# Reading a nanobody interface, swap by swap

The target is a Roadblock/LAMTOR2 domain-containing protein from Chlorobiales, possibly shown as a single domain: MATSNPVLSEKLKEFFTNLRKEVPDIMGLALVSSDGRIIEHDWRAQDMEPDKVGAIASTLLGFGKKTIEILSTGKFLQVLLQSTDATIGVYSAGPRLVLIVSMKQSGNVGILNLQSRKKAAEISVLFQNEEV

The starting binder is a nanobody: QVQLVETGGGLVQAGGSLRLSCVASGGSAEIESVGWFRQAPGKERDFVAGIDFELGVTYYQDSVKGRFTISRDNAKNTVYLQMNSLKPEDTAVYYCKALYYPNRYSVDTTLVWGRGTLVTVSS

This is the structural model for those sequences.
Amino acid sequence: MATSNPVLSEKLKEFFTNLRKEVPDIMGLALVSSDGRIIEHDWRAQDMEPDKVGAIASTLLGFGKKTIEILSTGKFLQVLLQSTDATIGVYSAGPRLVLIVSMKQSGNVGILNLQSRKKAAEISVLFQNEEV
Amino acid sequence: QVQLVETGGGLVQAGGSLRLSCVASGGSAEIESVGWFRQAPGKERDFVAGIDFELGVTYYQDSVKGRFTISRDNAKNTVYLQMNSLKPEDTAVYYCKALYYPNRYSVDTTLVWGRGTLVTVSS
């Protein structure tokens, strides 16, 4: 059980499965608390330890939000990072949760952002008061 | 800041319908999402349905899918929960909860709960 509620853990796995169906180029997924702790993941290509992914996801979200706040350019949507092999999206899934998604570089960034924000919103609504 | 008031609760027979309203007030605060929750006697508070204001994403607990519909009035700060085919198991106090931005410069949300409205479904 990745959380203190086994029904919620099964629901999170379902969310990941559904997101992969909508965005087939995804290489890895993780839901992370704002303190960097992994709640659930299915990161299949194991190039980094899960704790490092968690810490990086929460840090990236914090910097992204701060940047948008300082520049006063509207609401925060996501952080996107690109390398030769991947596009990494980082999304807010409520006040204390972060969704990080890795997708093949050839994947559609617009679809990634749309579907990941939708899934993050579903997770946010489900976990509004849940202790994770 | 933001205050939520639920209305529409009451007594209804099994198979009947009720429509709950969650009215938000509180100046220029921008609501990100609203969720409906319920608490039956002796039970923990359970999520029922939720809606995200920007994308219109809705999500439902499995036990209410197909029977309950969450929606919002675009012209008002009001969220509805249409409850059809009600069962005695749906008896609970229903609460709405909102996540909202306290001001235009906020990148984080604050939460608020309503006071609750009682729904009783008799057999």

Numbering runs sequentially along each chain, with no antibody scheme. Every structure here is modelled and every outcome predicted, not measured.

The site combines helices and loops. The binder's CDR2 lies against the target's helical R117, K118, A121 and E122, while framework F47 covers the target's V125 and L126. CDR3 reaches the target's helical K65 and E69 and loop residues P95 and Q128, and CDR1 meets its loop residue K75. Each step modifies the incumbent, the best design so far.

## Step 1: Y105P and L111M

Q: Judge the Y105P/L111M variant: does predicted binding drop?

A: No, it holds about steady, and the incumbent stays. Both swaps are in CDR3. Y105 only grazes the target's E69 and S72, proline only grazes E69, and neither residue at 111 makes lasting contact. The binder's D108 loses its salt bridge to target K65, and V107 its contact with E69, at no evident net cost.

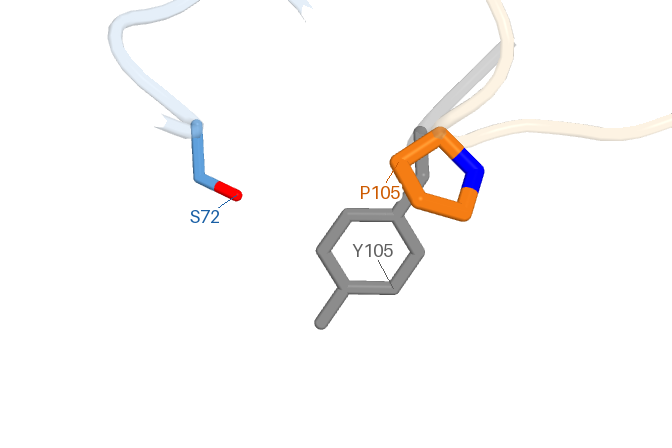
Y105P near target S72, with the old side chain gray, the new one orange and the target's residues blue. Throughout, dashed lines are the polar contacts of just the one model drawn; the text goes by what most predictions agree on, which may be fewer bonds.

## Step 2: V57I and V107T

Q: Could you tell me whether V57I with V107T improves predicted affinity?

A: No, it drops, and the pair is discarded. V57 in CDR2 rests against the target's K118, A121 and E122, and V107 in CDR3 against its K65 and E69. The variant cannot be placed reliably. Extra bulk at 57 or added polarity at 107 could be responsible.

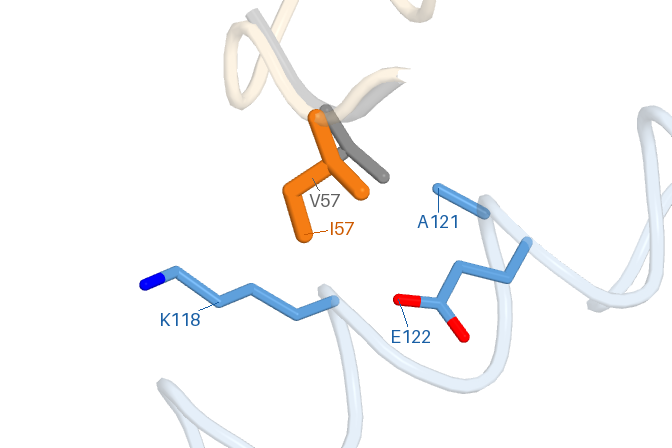
V57I, laid onto the earlier design's pose, beside target K118, A121 and E122.

## Step 3: G35L and T109S

Q: Say we engineer in G35L and T109S. Is the prediction gain, loss or no real change?

A: Loss, so neither is kept. G35 in CDR1 has no lasting target contact, and T109 in CDR3 just brushes the target's P95. The variant's position on the target is uncertain. Leucine may crowd the space glycine leaves, though its effect cannot be separated from that of T109S.

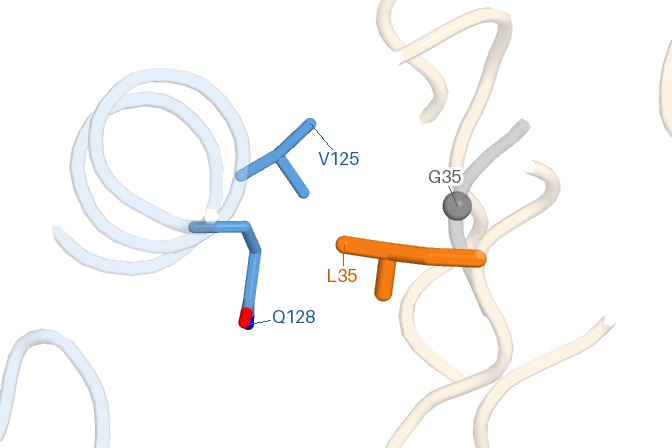
G35L beside target V125 and Q128.

## Step 4: D52E and E54R

Q: Is predicted binding gained or reduced with D52E and E54R?

A: Gained, and this becomes the incumbent. In CDR2, residue 52 keeps its contact with target A121. E54 only skims the target's L77, whereas R54 lies against its K75, presumably through the hydrocarbon stretches of these positive side chains.

The binder's E30 gives up a salt bridge to K75, but R104 and S106 gain backbone hydrogen bonds to that residue, and V107 reaches target I68. Better seating of CDR3 may explain the gain, which belongs to the pair.

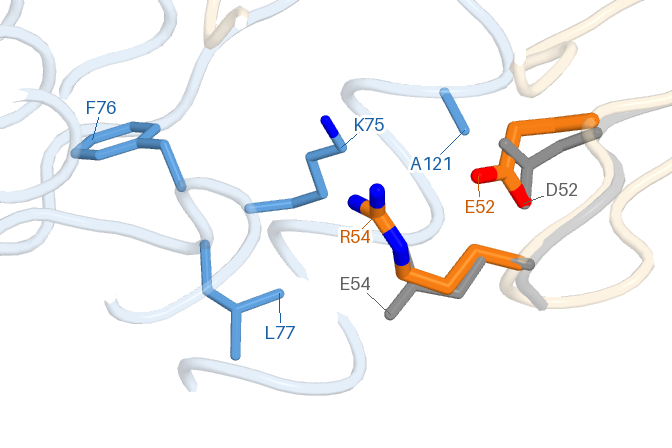
E54R and D52E with target K75, F76, L77 and A121.

## Step 5: Y59F

Q: Does the model suggest that Y59F favours or disfavours binding?

A: It disfavours binding, so tyrosine stays. Without its hydroxyl, this CDR2 ring shifts from the target's F15 and E122 to A121, E122 and V125. The binder's R54 gains target L77, but F37 loses Q128, V57 loses A121, and D62 loses a salt bridge to K11. The shifted ring may unsettle the surrounding fit.

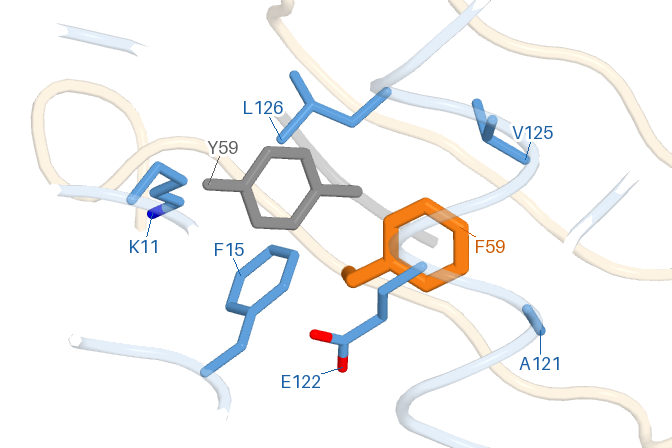
Y59F among target K11, F15, A121, E122, V125 and L126.

## Step 6: Y101D

Q: Judge the Y101D variant: does modelled binding drop?

A: Yes, sharply, and the swap is dropped. Y101 in CDR3 leans on the target's K75, and with aspartate no dependable complex emerges. An acid beside a lysine sounds attractive, but the broad ring probably offers a surface that a short, charged side chain cannot replace.

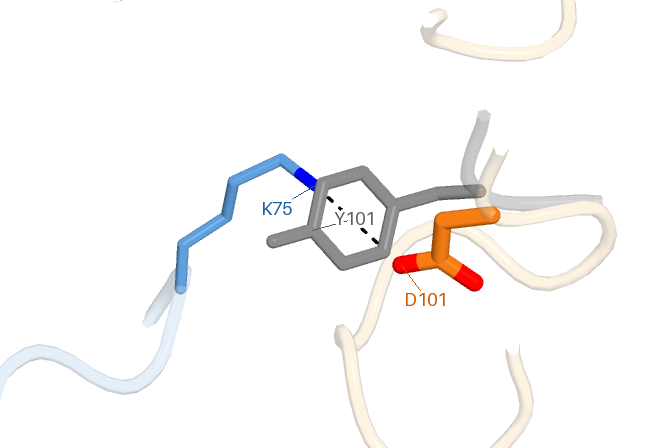
Y101D beside target K75.

## Step 7: R54T and S106R

Q: Would you expect R54T with S106R to improve affinity?

A: No, predicted affinity drops, and the incumbent stands. Both positions engage the target's K75, R54 from CDR2 by packing and S106 from CDR3 by a backbone hydrogen bond. The variant has no trustworthy placement. Threonine may be too short, or arginine too bulky for the loop.

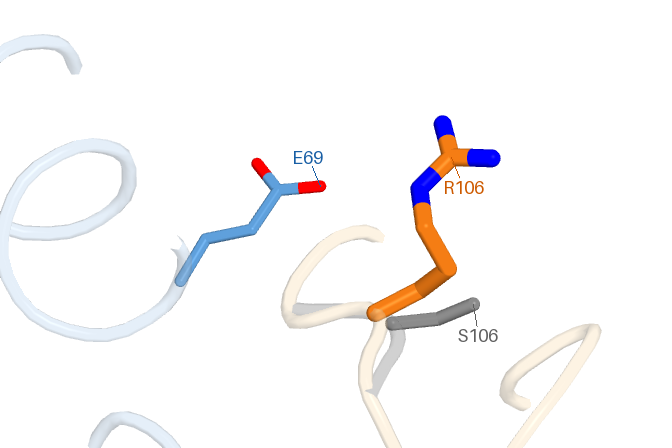
S106R near target E69.

## Step 8: D108I

Q: Suppose we introduce D108I. Gain, loss or no real change in computed binding?

A: A large loss, so aspartate stays. D108 in CDR3 forms a salt bridge with the target's K65, which isoleucine cannot do, and the model finds no convincing arrangement. The bridge also disappears in step 1 without evident harm, so aspartate may additionally support the loop's shape or suit its exposure to water.

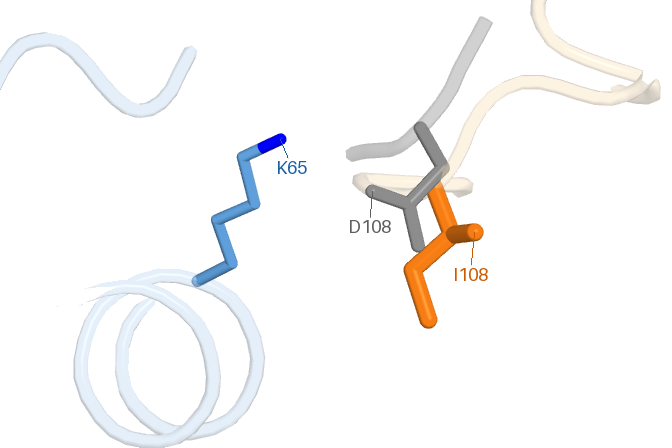
D108I beside target K65.

## Step 9: V107H

Q: Is binding predicted to be gained or reduced with V107H?

A: Reduced, and valine is retained. This CDR3 residue nestles against the target's helical K65, I68 and E69, while the histidine variant cannot be positioned with confidence. A compact nonpolar group seems to suit this patch better than a larger polar ring.

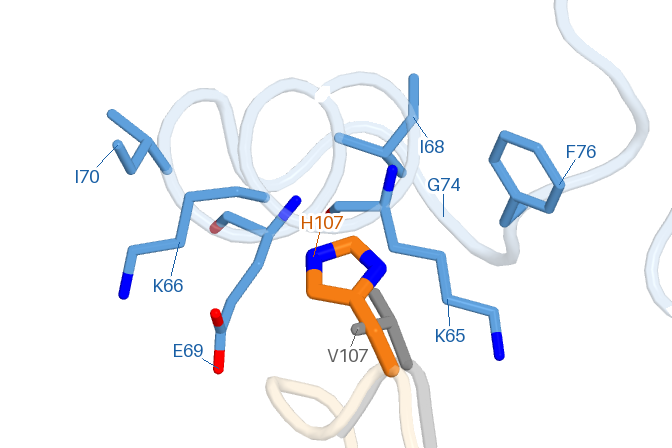
V107H, laid onto the earlier design's pose, with target residues including K65, I68 and E69.

## Step 10: G35S

Q: Comment on G35S: is it predicted to favour or disfavour binding?

A: It strongly favours binding and gives a new incumbent. Glycine in CDR1 hardly reaches the target's Q128, but serine touches V125 and hydrogen-bonds to its backbone. The binder's K97 moves its backbone partner from target Q128 to S124, and W113 gains contact with Q128. Serine plausibly fills a small gap and satisfies a polar group, where the leucine of step 3 may be too large.

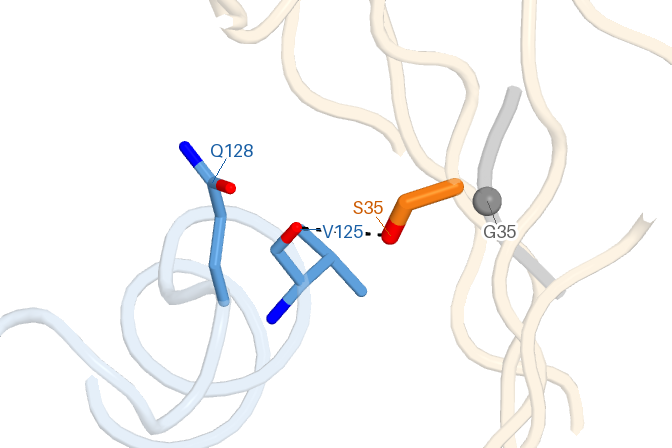
G35S beside target V125 and Q128.

## Step 11: S33L and I51V

Q: Judge the S33L/I51V variant: does predicted binding drop?

A: Yes, steeply, and both swaps are discarded. S33 in CDR1 and I51 in CDR2 each skim the target's V125. L33 presses against V125 and Q128, while V51 loses touch.

The binder's S35 and K97 gain hydrogen bonds to Q128, and Y59 reaches V125. However, S35 loses its bond to the V125 backbone, R45 loses a backbone bond to Q128, and F47 leaves L126. Leucine may displace its neighbours, but neither swap is tested alone.

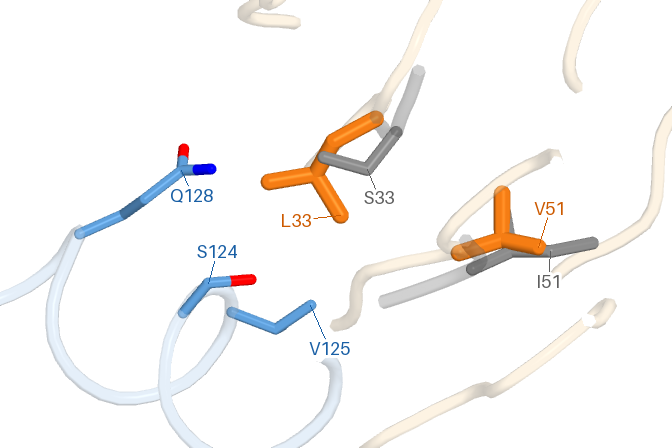
S33L and I51V near target S124, V125 and Q128.

## Step 12: V57I and V107T

Q: With S35 in place, can you say whether V57I and V107T improve predicted affinity?

A: No, it falls heavily, and both valines stay. As before, V57 sits against the target's K118, A121 and E122 and V107 against its K65 and E69, and the variant has no reliable placement. The two effects remain entangled, although step 9 is consistent with 107 needing a nonpolar side chain.

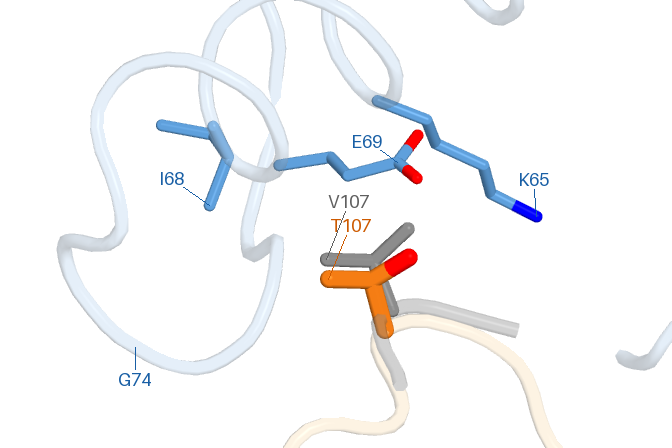
V107T near target K65, I68, E69 and G74.

## Step 13: Y59F

Q: Say we make Y59F in the present incumbent. Predicted gain, loss or no real change?

A: Loss, so it is not adopted. Here Y59 hydrogen-bonds to the target's K11 and touches F15 and E122. Phenylalanine forfeits that bond and again moves toward A121 and V125. The binder's V57 loses target E122, while D108 gains packing with K65. The missing bond is unlikely to be the whole explanation, since the incumbent of step 5 also lacks it.

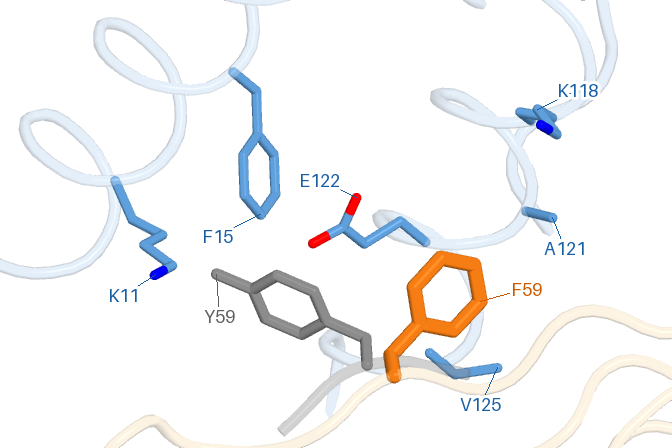
Y59F among target K11, F15, K118, A121, E122 and V125.

## Step 14: L55E and Y59V

Q: Is modelled binding gained or reduced with L55E and Y59V?

A: Gained, and the pair is carried forward. In CDR2, E55 keeps leucine's contacts with the target's R117 and K118, adds A121, and forms a salt bridge with R117. V59 gives up target K11 and F15 to sit against E122 and V125. The binder's F37 gains target F127, and K97 loses its bond to S124.

An acid suits this basic patch, and valine may fit near V125 more easily than phenylalanine does. Either swap could supply the gain.

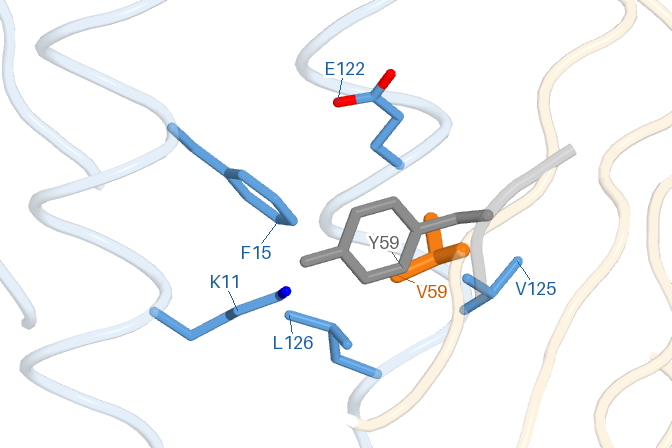
Y59V with target K11, F15, E122, V125 and L126.

## Step 15: L111S

Q: Does L111S favour or disfavour binding in the prediction?

A: It favours binding and is kept. L111 in CDR3 only brushes the target's Q128 and N129, and serine makes no lasting contact. The binder's S35 switches its hydrogen bond from the V125 backbone to Q128, F37 trades target F127 for N129, V59 gains L126, and R45 loses its backbone bond to Q128. These contacts do not clearly explain the gain, though removing bulk may let neighbours settle.

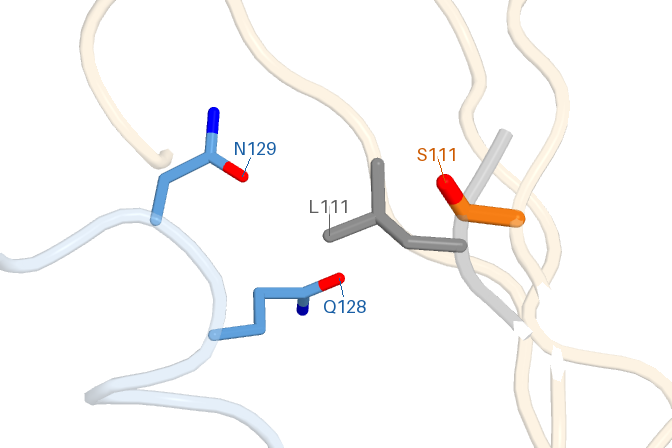
L111S near target Q128 and N129.

## What the target wants

The best design carries G35S, D52E, E54R, L55E, Y59V and L111S. It is predicted to bind far better than the start, with a confidently modelled interface.

Its sequence is: QVQLVETGGGLVQAGGSLRLSCVASGGSAEIESVSWFRQAPGKERDFVAGIEFREGVTVYQDSVKGRFTISRDNAKNTVYLQMNSLKPEDTAVYYCKALYYPNRYSVDTTSVWGRGTLVTVSS

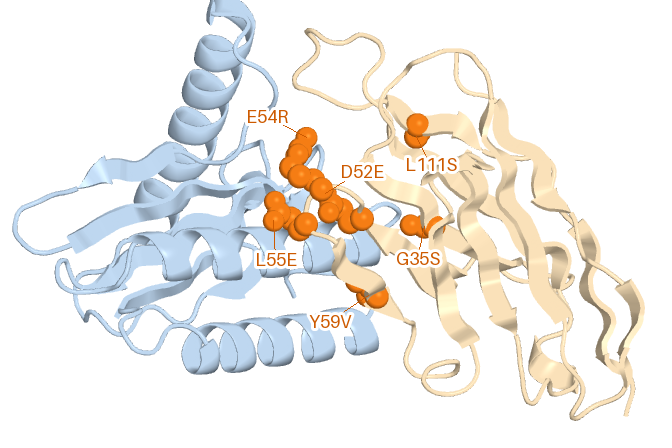
The final complex, with the target pale blue, the binder pale orange and side chains that differ from the start as orange spheres.

Along the target's helix from R117 to L126, the predictions favor an acid at binder position 55 facing R117, with E52, V57, V59 and F47 covering the adjoining surface. Near the target's Q128 and N129, they favor a small hydrogen-bonding serine at 35, supported by K97 and the aromatic F37 and W113, and little bulk at 111.

The target's K75 is held by the binder's long R54, aromatic Y101 and backbone hydrogen bonds from R104 and S106. Compact, nonpolar V107 covers the target's I68, while the acids D108 and D62 pair with its K65 and K11. Support for E52, R54, E55 and V59 comes only from paired swaps.

The predictions argue against phenylalanine at 59, aspartate at 101, histidine at 107 and isoleucine at 108. Less certainly, because the swaps come in pairs, they discourage leucine at 33 or 35, V57I with V107T, and R54T with S106R.